# Tuning an antibody Fv against a Roadblock/LAMTOR2 domain protein

The surface covered by this antibody was largely helical, with hydrophobic side chains lying among lysines and acidic residues, and a loop at one edge. It belongs to a Roadblock/LAMTOR2 domain-containing protein from a Patescibacteria bacterium, and the sequence may represent just one domain. All structures and outcomes here were computed, and none was tested experimentally.

Target sequence: MNQEAKEKKEKFQKIILSIITELIEPKKICVIVLANGRYVGIKTTEKDEEKLLKDGLFNNIKKTIVDISNKIYGKGTVTINLRGTF

Starting Fv: VH: EVKLVESGGGLVKLGGSLKLSCAASGFTFSSYGMSWVRQTPEKRLELVAAITRRGRTTYYPDTVKGLFTISRDNAKNTLYLQMSRLKSEDTALYYCTRRPSITNPYVGLAYWGQGTSVTVSS VL: DIVLTQSTSSLSASLGDRVTITCRASQDIIDFLSWYQQRPDGTVKLLIYYASRLHSGVPSRFSGSGSGTDYSLTITNLEQEDIATYFCQQSIIAFHFTFGGGTKLEIK

Backbone model:
């Protein structure tokens, strides 16, 4: 991975982390970006995952993540998954 | 309507302490993160502190980290800024601001108070 | 920190004019850019967010444009009430926002 790709990945991870932190204030969270921004994995605690899934919040967050991925990496399909719990 | 009213500013000696308050009304206070933004005599705007809606996460720039403490009391709809070891550089107009809602994270700081003035004198 | 530069600190214009205020970021902020109006009495209003989205209640003579590192605020049909200082603000990392130095708009 070249320096530019690493910086894009780190920037995208930080943005996603800041959004989720503001919304649910997780006790523990890991955000993984792969496939040049086409895959986003999120892992948090069982209780915080429940908060994320409540009232359609995760669907709204996914729309925001897709928009940001398109701005950083260009238009494309983005997969966003919860990767289990801590 | 949304209202933010700051108080607690005034004249304070170098090295002193001061606690600012911001009374919030017209919205569900516990649904929003909050921040303090100050305007220096040179008219520059600076983030001073930010806090998440339940208060679990706080942020400070290096210039005030360890010196200022942001806190909130959601039962009283009040945001606080405890300032310690005040320096002349801390002289400013201090604004209370409401951070973006969870449904529109792109919005900037939509609501500001009128500010409370802090003057640090030697 | 991400530095925002408003290269013009003061701008003079006439009623009815079109004016453009610029803001340059030290790195790509991917449209996480807001514009604020600070009136002489110190009141601050959000005008534009996400580079180009008009905040509720803001007159349509205000508009925002740009991308990447270069952004602009345009005011058409300048009115007396538009006398103010205009600040840009980046918020790409939600808790670590910074402001430009401001552009004071005066009526000749």
């Amino acid at each position: 991975m070249n320096q530019e790709a690493k910086e894009k990945k780190e920037k995208f991870q930080k943005i996603i982390l800041s959004i989720i932190t503001e919304l649910i204030e997780p006790k523990k969270i890991c955000v993984i970006v792969l496939a040049n921004g086409r895959y986003v994995g999120i892992k948090t605690t069982e209780k915080d995952e429940e908060k994320l899934l409540k009232d359609g919040l995760f669907n709204n967050i996914k729309k925001t993540i897709v928009d940001i991925s398109n701005k950083i990496y260009g238009k494309g399909t983005v997969t966003i998954n919860l990767r289990g719990t801590f | 309507e949304v209202k933010l009213v700051e108080s607690g500013g005034g004249l304070v000696k170098l090295g002193g302490s001061l606690k600012l308050s911001c009374a919030a009304s017209g919205f569900t206070f516990s649904s929003y993160g909050m921040s303090w933004v100050r305007q220096t005599p040179e008219k520059r705007l600076e983030l001073v502190a930010a806090i998440t809606r339940r208060g679990r996460t706080t942020y400070y720039p290096d210039t005030v980290k360890g010196l200022f403490t942001i806190s909130r009391d959601n039962a009283k709809n009040t945001l606080y800024l405890q300032m310690s070891r005040l320096k002349s550089e801390d002289t400013a107009l201090y604004y209370c601001t409401r951070r973006p809602s969870i449904t529109n994270p792109y919005v900037g700081l939509a609501y500001w108070g009128q500010g409370t003035s802090v003057t640090v004198s030697s | 920190d991400i530095v925002l530069t408003q290269s013009t600190s003061s701008l003079s214009a006439s009623l009815g004019d079109r004016v453009t205020i610029t803001c340059r970021a030290s790195q790509d902020i991917i449209d996480f850019l807001s514009w604020y109006q600070q009136r002489p009495d110190g009141t601050v209003k959000l005008l534009i967010y996400y580079a180009s989205r008009l905040h509720s209640g803001v007159p349509s003579r205000f508009s925002g444009s740009g991308s990447g590192t270069d952004y602009s605020l345009t005011i058409t049909n300048l009115e007396q009430e538009d006398i103010a200082t205009y600040f840009c603000q980046q918020s790409i990392i939600a808790f670590h926002f910074t402001f430009g130095g401001g552009t004071k708009l005066e009526i000749k």

The prefixes H: and L: mark the antibody's heavy and light chains, each numbered sequentially; unprefixed residues belong to the target. Each mutant was built on and compared with the current lead, the best design up to that point.

## Mutant 1

L:D31S/L:Y50N/L:I93K ranked far lower than the starting design. L:Asp31 had formed a salt bridge with Lys71, L:Tyr50 had hydrogen-bonded to Asp67, and L:Ile93 had rested against Lys14 and Ile15. The mutant could not be placed reliably on the target. Losing a charge pair and an aromatic ring while adding lysine beside Lys14 may all have contributed.

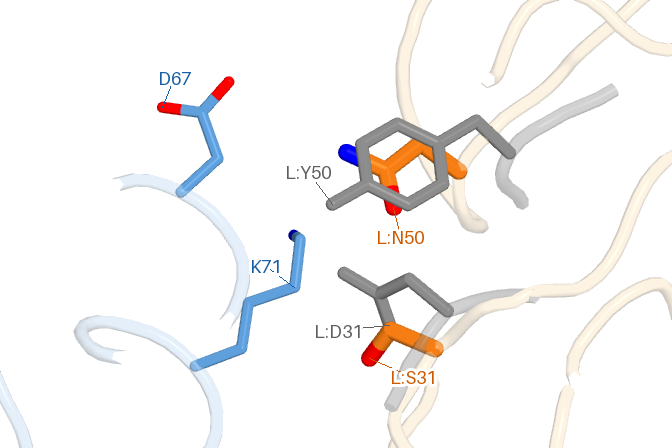
L:Y50N and L:D31S beside Asp67 and Lys71, with old side chains gray, new ones orange and target residues blue. In every panel, a dashed line is a polar contact in that particular model; the text goes by what most predictions agree on, which may be fewer bonds.

## Mutant 2

H:R54H/L:I93R was far inferior by the score. H:Arg54 had lain against Glu25, but no dependable binding geometry emerged for the mutant. Arginine at L:93, like lysine before it, might be repelled by Lys14, although neither replacement was tested alone.

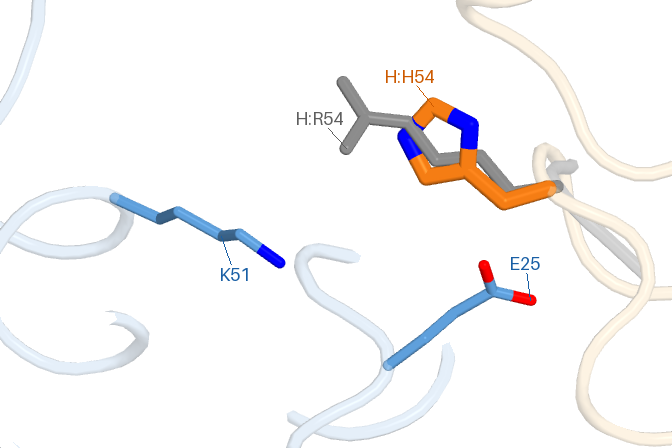
H:R54H near Glu25 and Lys51.

## Mutant 3

H:T52E/L:F32Q also ranked far lower, and its placement was uncertain. H:Thr52 had hydrogen-bonded to Glu25, so glutamate there probably brought like charges together. Glutamine, meanwhile, removed the hydrophobic ring with which L:Phe32 had covered Ile68.

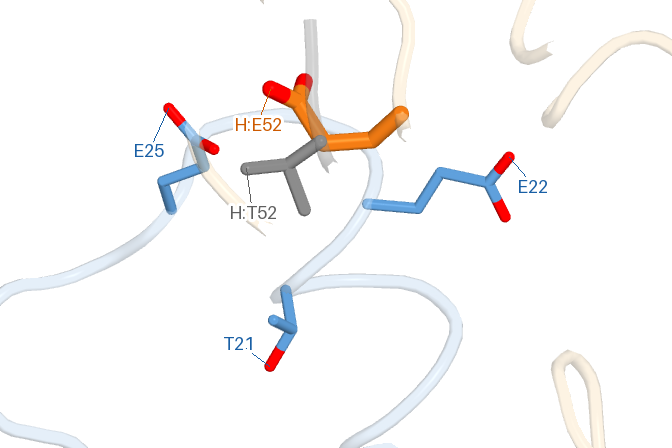
H:T52E near Thr21, Glu22 and Glu25.

## Mutant 4

L:A94I/L:H96E ranked higher and became the current lead. L:Ala94 had only grazed Ser18 and Glu22, whereas the larger isoleucine packed against both. L:His96 had lacked a stable partner, and glutamate formed a salt bridge with Lys14. Better filling and charge pairing plausibly outweighed the hydrogen bonds that H:Tyr106 and L:Tyr50 lost with Asp67.

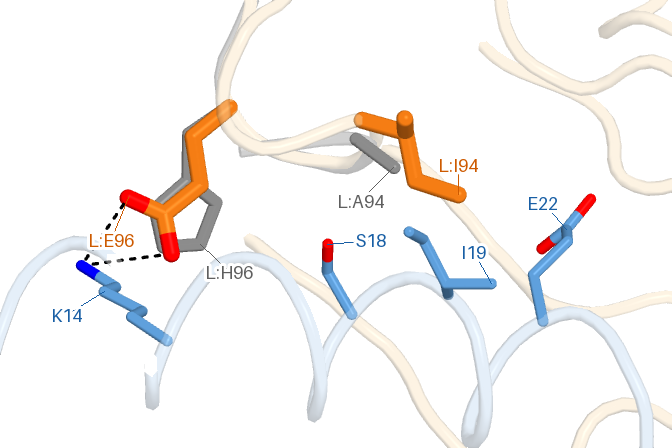
L:A94I and L:H96E with Lys14, Ser18, Ile19 and Glu22.

## Mutant 5

H:P105S/L:I92L/L:F95Q was inferior to the new lead. L:Leu92 preserved the contacts with Lys11 and Ile15. L:Gln95 exchanged phenylalanine's packing on Thr21 and Glu22 for hydrogen bonds to Glu22 and the Ser18 backbone. H:Ser105 merely brushed Ile19, but removing proline may have loosened CDR-H3. Elsewhere, CDR-H2 lost hydrogen bonds to Leu23 and Glu25.

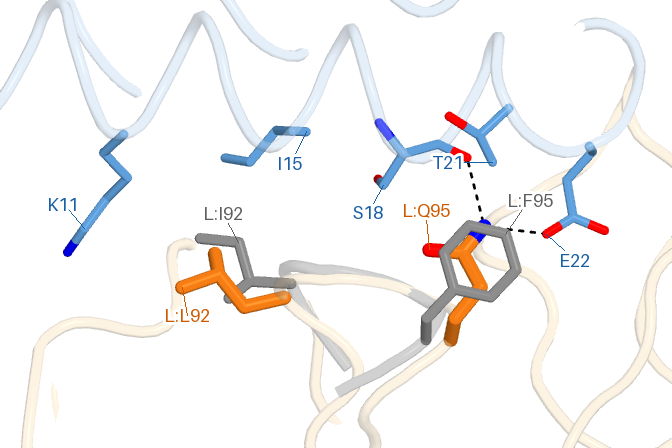
L:F95Q and L:I92L with Lys11, Ile15, Ser18, Thr21 and Glu22.

## Mutant 6

H:T52L/H:R53K/H:P105S ranked lower too. H:Leu52 gave up threonine's hydrogen bond but spread across Thr21, Glu22 and Glu25. H:Lys53 lost arginine's bond to the Leu23 backbone. H:Ser105, like the proline, had no lasting contact, yet its presence in both this mutant and the previous one suggested a cost in loop shape.

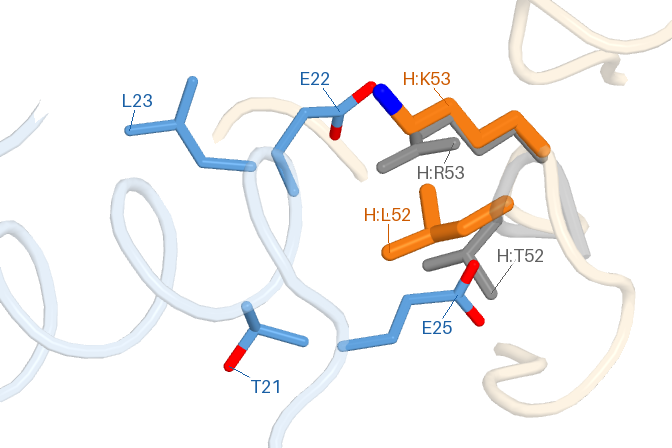
H:T52L and H:R53K with Thr21, Glu22, Leu23 and Glu25.

## Mutant 7

H:R99K/L:F32Y/L:F95L was inferior by the score. H:Lys99 maintained the salt bridge with Glu22, and L:Tyr32 still covered Ile68. The clearest loss was at L:95, where phenylalanine had spanned Ser18, Thr21 and Glu22 but leucine hardly reached Glu22, perhaps leaving a gap.

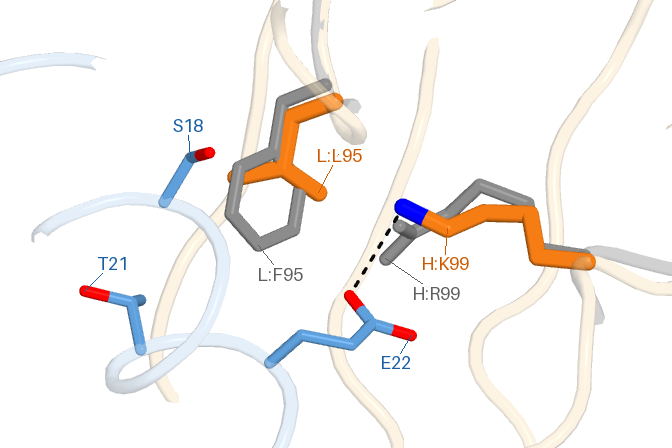
L:F95L and H:R99K near Ser18, Thr21 and Glu22.

## Mutant 8

H:R99Y/L:I30L/L:F32Y ranked below the current lead. L:Leu30 touched Lys71 as well as Ile72, and L:Tyr32 stayed on Ile68. H:Tyr99, however, made no persistent contact. Losing the salt bridge to Glu22 was a likely cost, though the recurring L:F32Y could also have mattered.

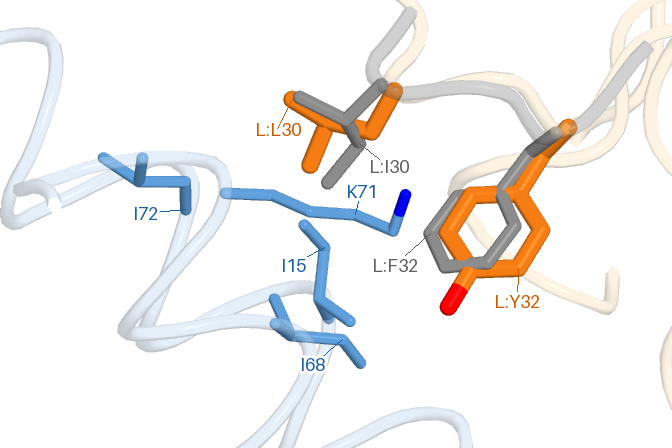
L:I30L and L:F32Y with Ile15, Ile68, Lys71 and Ile72.

## Mutant 9

H:R99Y/L:Q27Y ranked far lower, with no trustworthy model of the complex. The positive charge facing Glu22 was again removed, this time along with L:Gln27, which had hydrogen-bonded to Lys11. Giving up both polar anchors may have been too much.

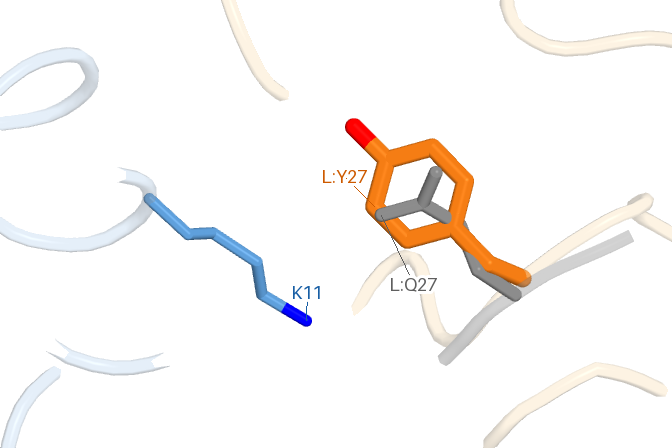
L:Q27Y near Lys11.

## Mutant 10

H:R53K/H:Y106L/L:I92L was superior by the score and took over as the current lead. H:Lys53 this time kept the hydrogen bond to the Leu23 backbone, and L:Leu92 remained on Lys11 and Ile15. H:Leu106 packed against Thr64, whereas the tyrosine had been lying on Ile19, and H:Ile102 gained Leu57. CDR-H3 may have seated better, but the credit could not be divided.

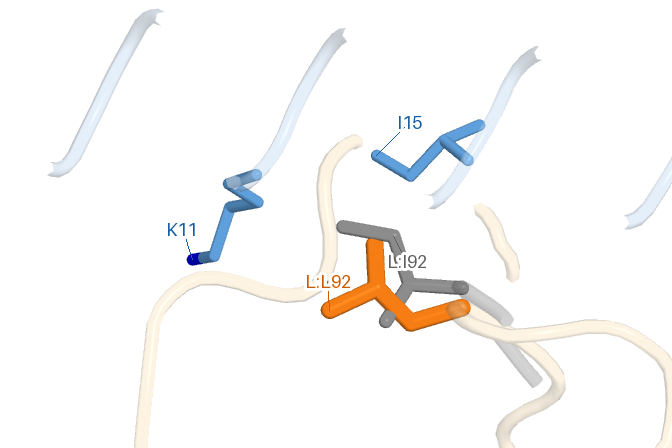
L:I92L with Lys11 and Ile15.

## Mutant 11

H:R54Y/H:R56H/L:I30D ranked about level and was not kept. H:Tyr54 surrendered arginine's hydrogen bonds and salt bridge around Glu25. H:His56 stayed against Glu25 but hydrogen-bonded to the Thr21 backbone instead. L:Asp30 traded some packing for a salt bridge with Lys11. That new pair, and the removal of two positive charges near Lys51, possibly offset the losses.

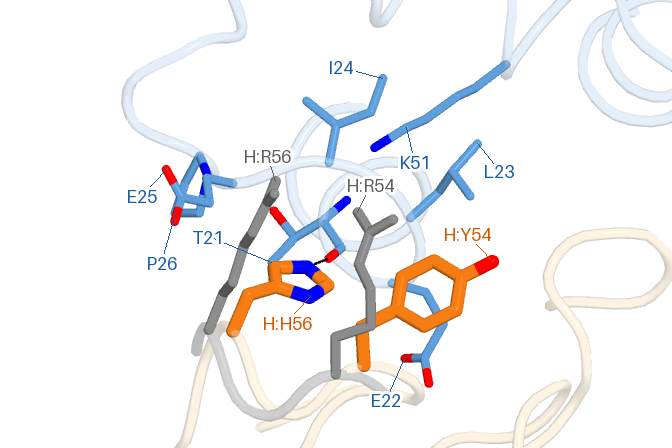
H:R56H and H:R54Y with the stretch from Thr21 to Pro26, and Lys51.

## Mutant 12

H:R56K/H:R99E was far inferior, and its position on the target was unresolved. H:Arg56 had hydrogen-bonded to Glu25, and lysine at least conserved its charge. Glutamate at H:99 reversed the charge facing Glu22, making repulsion the more obvious suspect.

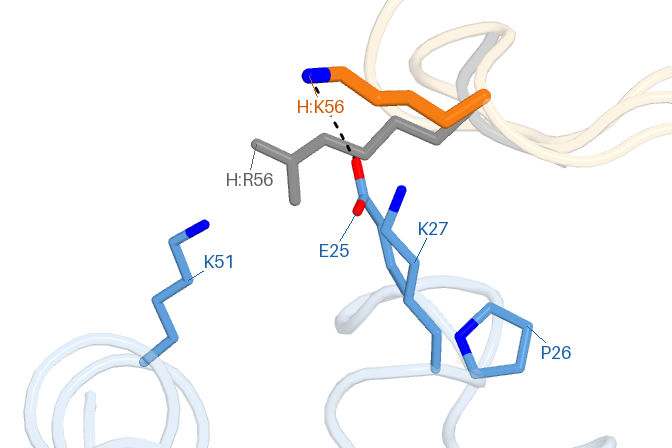
H:R56K near Glu25, Pro26, Lys27 and Lys51.

## Mutant 13

L:L92P/L:I93V ranked far lower. L:Pro92 lost leucine's hold on Lys11 and Ile15, while the shorter L:Val93 left Lys14 and Ile15 for Ile19. Both positions thus abandoned Ile15, and proline's restricted backbone may have reshaped CDR-L3.

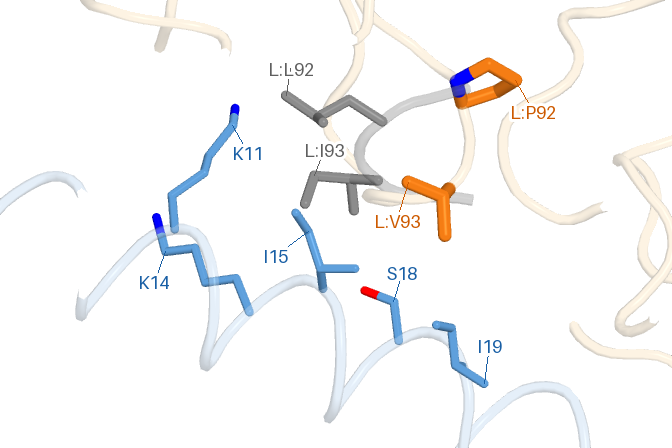
L:I93V and L:L92P with Lys11, Lys14, Ile15, Ser18 and Ile19.

## Mutant 14

H:T52L/L:I93F/L:F95Q ranked higher, and all three replacements were carried forward. L:Phe93 extended the packing on Lys14 and Ile15 to Lys11; an aromatic ring can lie along the nonpolar stems of lysines. L:Gln95 hydrogen-bonded to Glu22 and the Ser18 backbone. H:Leu52 covered Thr21, Glu22 and Glu25, while H:Thr57 gained hydrogen bonds to Glu25, apparently substituting for H:Thr52.

H:T52L and L:F95Q had each appeared in a lower-ranking mutant alongside H:P105S, a reminder that a combination's result does not judge each member.

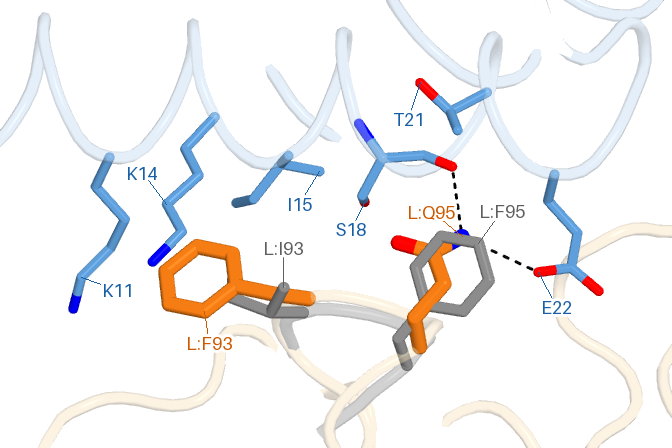
L:I93F and L:F95Q with Lys11, Lys14, Ile15, Ser18, Thr21 and Glu22.

## Mutant 15

H:R56Y/H:L106T/L:L92S was far inferior to the current lead. H:Tyr56 lay against Glu25 without arginine's hydrogen bonds. H:Thr106 scarcely reached Thr64, and L:Ser92 only skimmed Ile15. Replacing two leucines with small polar residues probably left both sites underfilled, and H:Lys53 lost its hydrogen bonds as well.

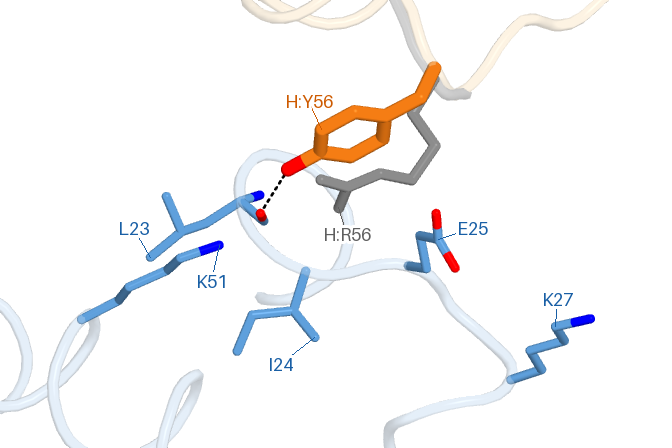
H:R56Y with Leu23, Ile24, Glu25, Lys27 and Lys51.

## Mutant 16

H:R54D/H:P105I/L:Q95Y was roughly equal by the score, so the lead stood. H:Asp54 kept the backbone hydrogen bond to Glu25, exchanging a like-charge approach to Lys51 for one to Glu25. H:Ile105 retained the packing that proline by then made on Ile19 and Leu23, and added Glu22. L:Tyr95 packed on Ser18 and Thr21 but lacked glutamine's hydrogen bonds. Gains and losses seemed to cancel.

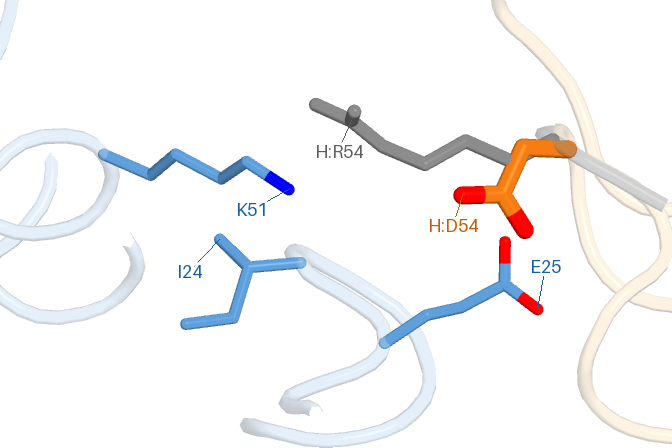
H:R54D with Ile24, Glu25 and Lys51.

## Mutant 17

H:S101R/L:L92P ranked far lower and yielded no reliable placement. H:Ser101 had only lightly touched Leu23, and a bulky, charged arginine may have fitted poorly there. Proline again displaced the leucine covering Lys11 and Ile15, echoing mutant 13.

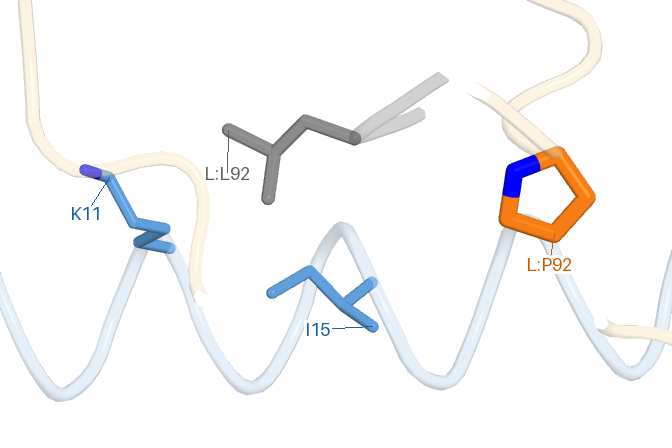
L:L92P near Lys11 and Ile15, with the mutant laid onto the earlier design's pose.

## The resulting design

Mutant 14 was the best design overall, ranking far higher than the start, with a confidently modelled interface. It carried H:T52L/H:R53K/H:Y106L and L:I92L/L:I93F/L:A94I/L:F95Q/L:H96E.

Final Fv: VH: EVKLVESGGGLVKLGGSLKLSCAASGFTFSSYGMSWVRQTPEKRLELVAAILKRGRTTYYPDTVKGLFTISRDNAKNTLYLQMSRLKSEDTALYYCTRRPSITNPLVGLAYWGQGTSVTVSS VL: DIVLTQSTSSLSASLGDRVTITCRASQDIIDFLSWYQQRPDGTVKLLIYYASRLHSGVPSRFSGSGSGTDYSLTITNLEQEDIATYFCQQSLFIQEFTFGGGTKLEIK

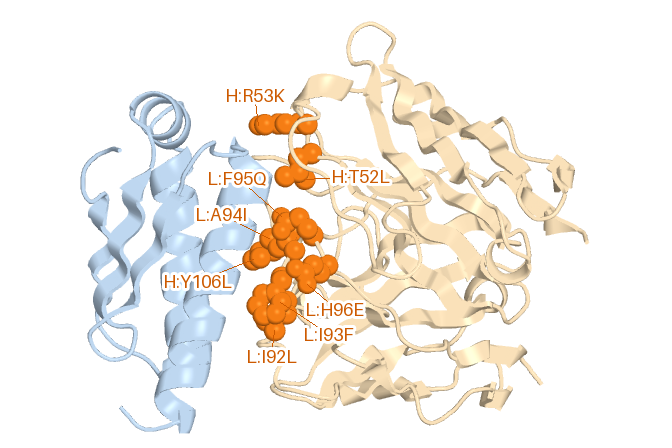
The whole final complex, with the target pale blue, the binder pale orange and side chains differing from the start as orange spheres.

## What this target wants from a binder

The predictions favored substantial hydrophobic side chains in CDR-L3: leucine at L:92 and phenylalanine at L:93 over Lys11, Lys14 and Ile15, and isoleucine at L:94 against Ile19 and Glu22. At L:95, glutamine or an aromatic ring reached Ser18. Glutamate at L:96 arrived with an improvement, although its salt bridge was not among the final contacts. On the heavy chain, H:Leu52, H:Ile102, H:Pro105 and H:Leu106 supplied further nonpolar packing.

Around this packing, the favored designs paired H:Arg99 with Glu22, L:Asp31 with Lys71, L:Tyr50 with Asp67 and L:Gln27 with Lys11, and kept L:Phe32 on Ile68. CDR-H2 surrounded Glu25 with hydrogen bonds, many involving backbone atoms, which may explain why H:54 could accommodate quite different side chains.

The predictions disfavored mutants with positive charge at L:93, negative charge at H:52 or H:99, proline or serine at L:92, serine at H:105, or threonine at H:106. Because every replacement was tested in combination, these preferences remain inferences about predicted binding.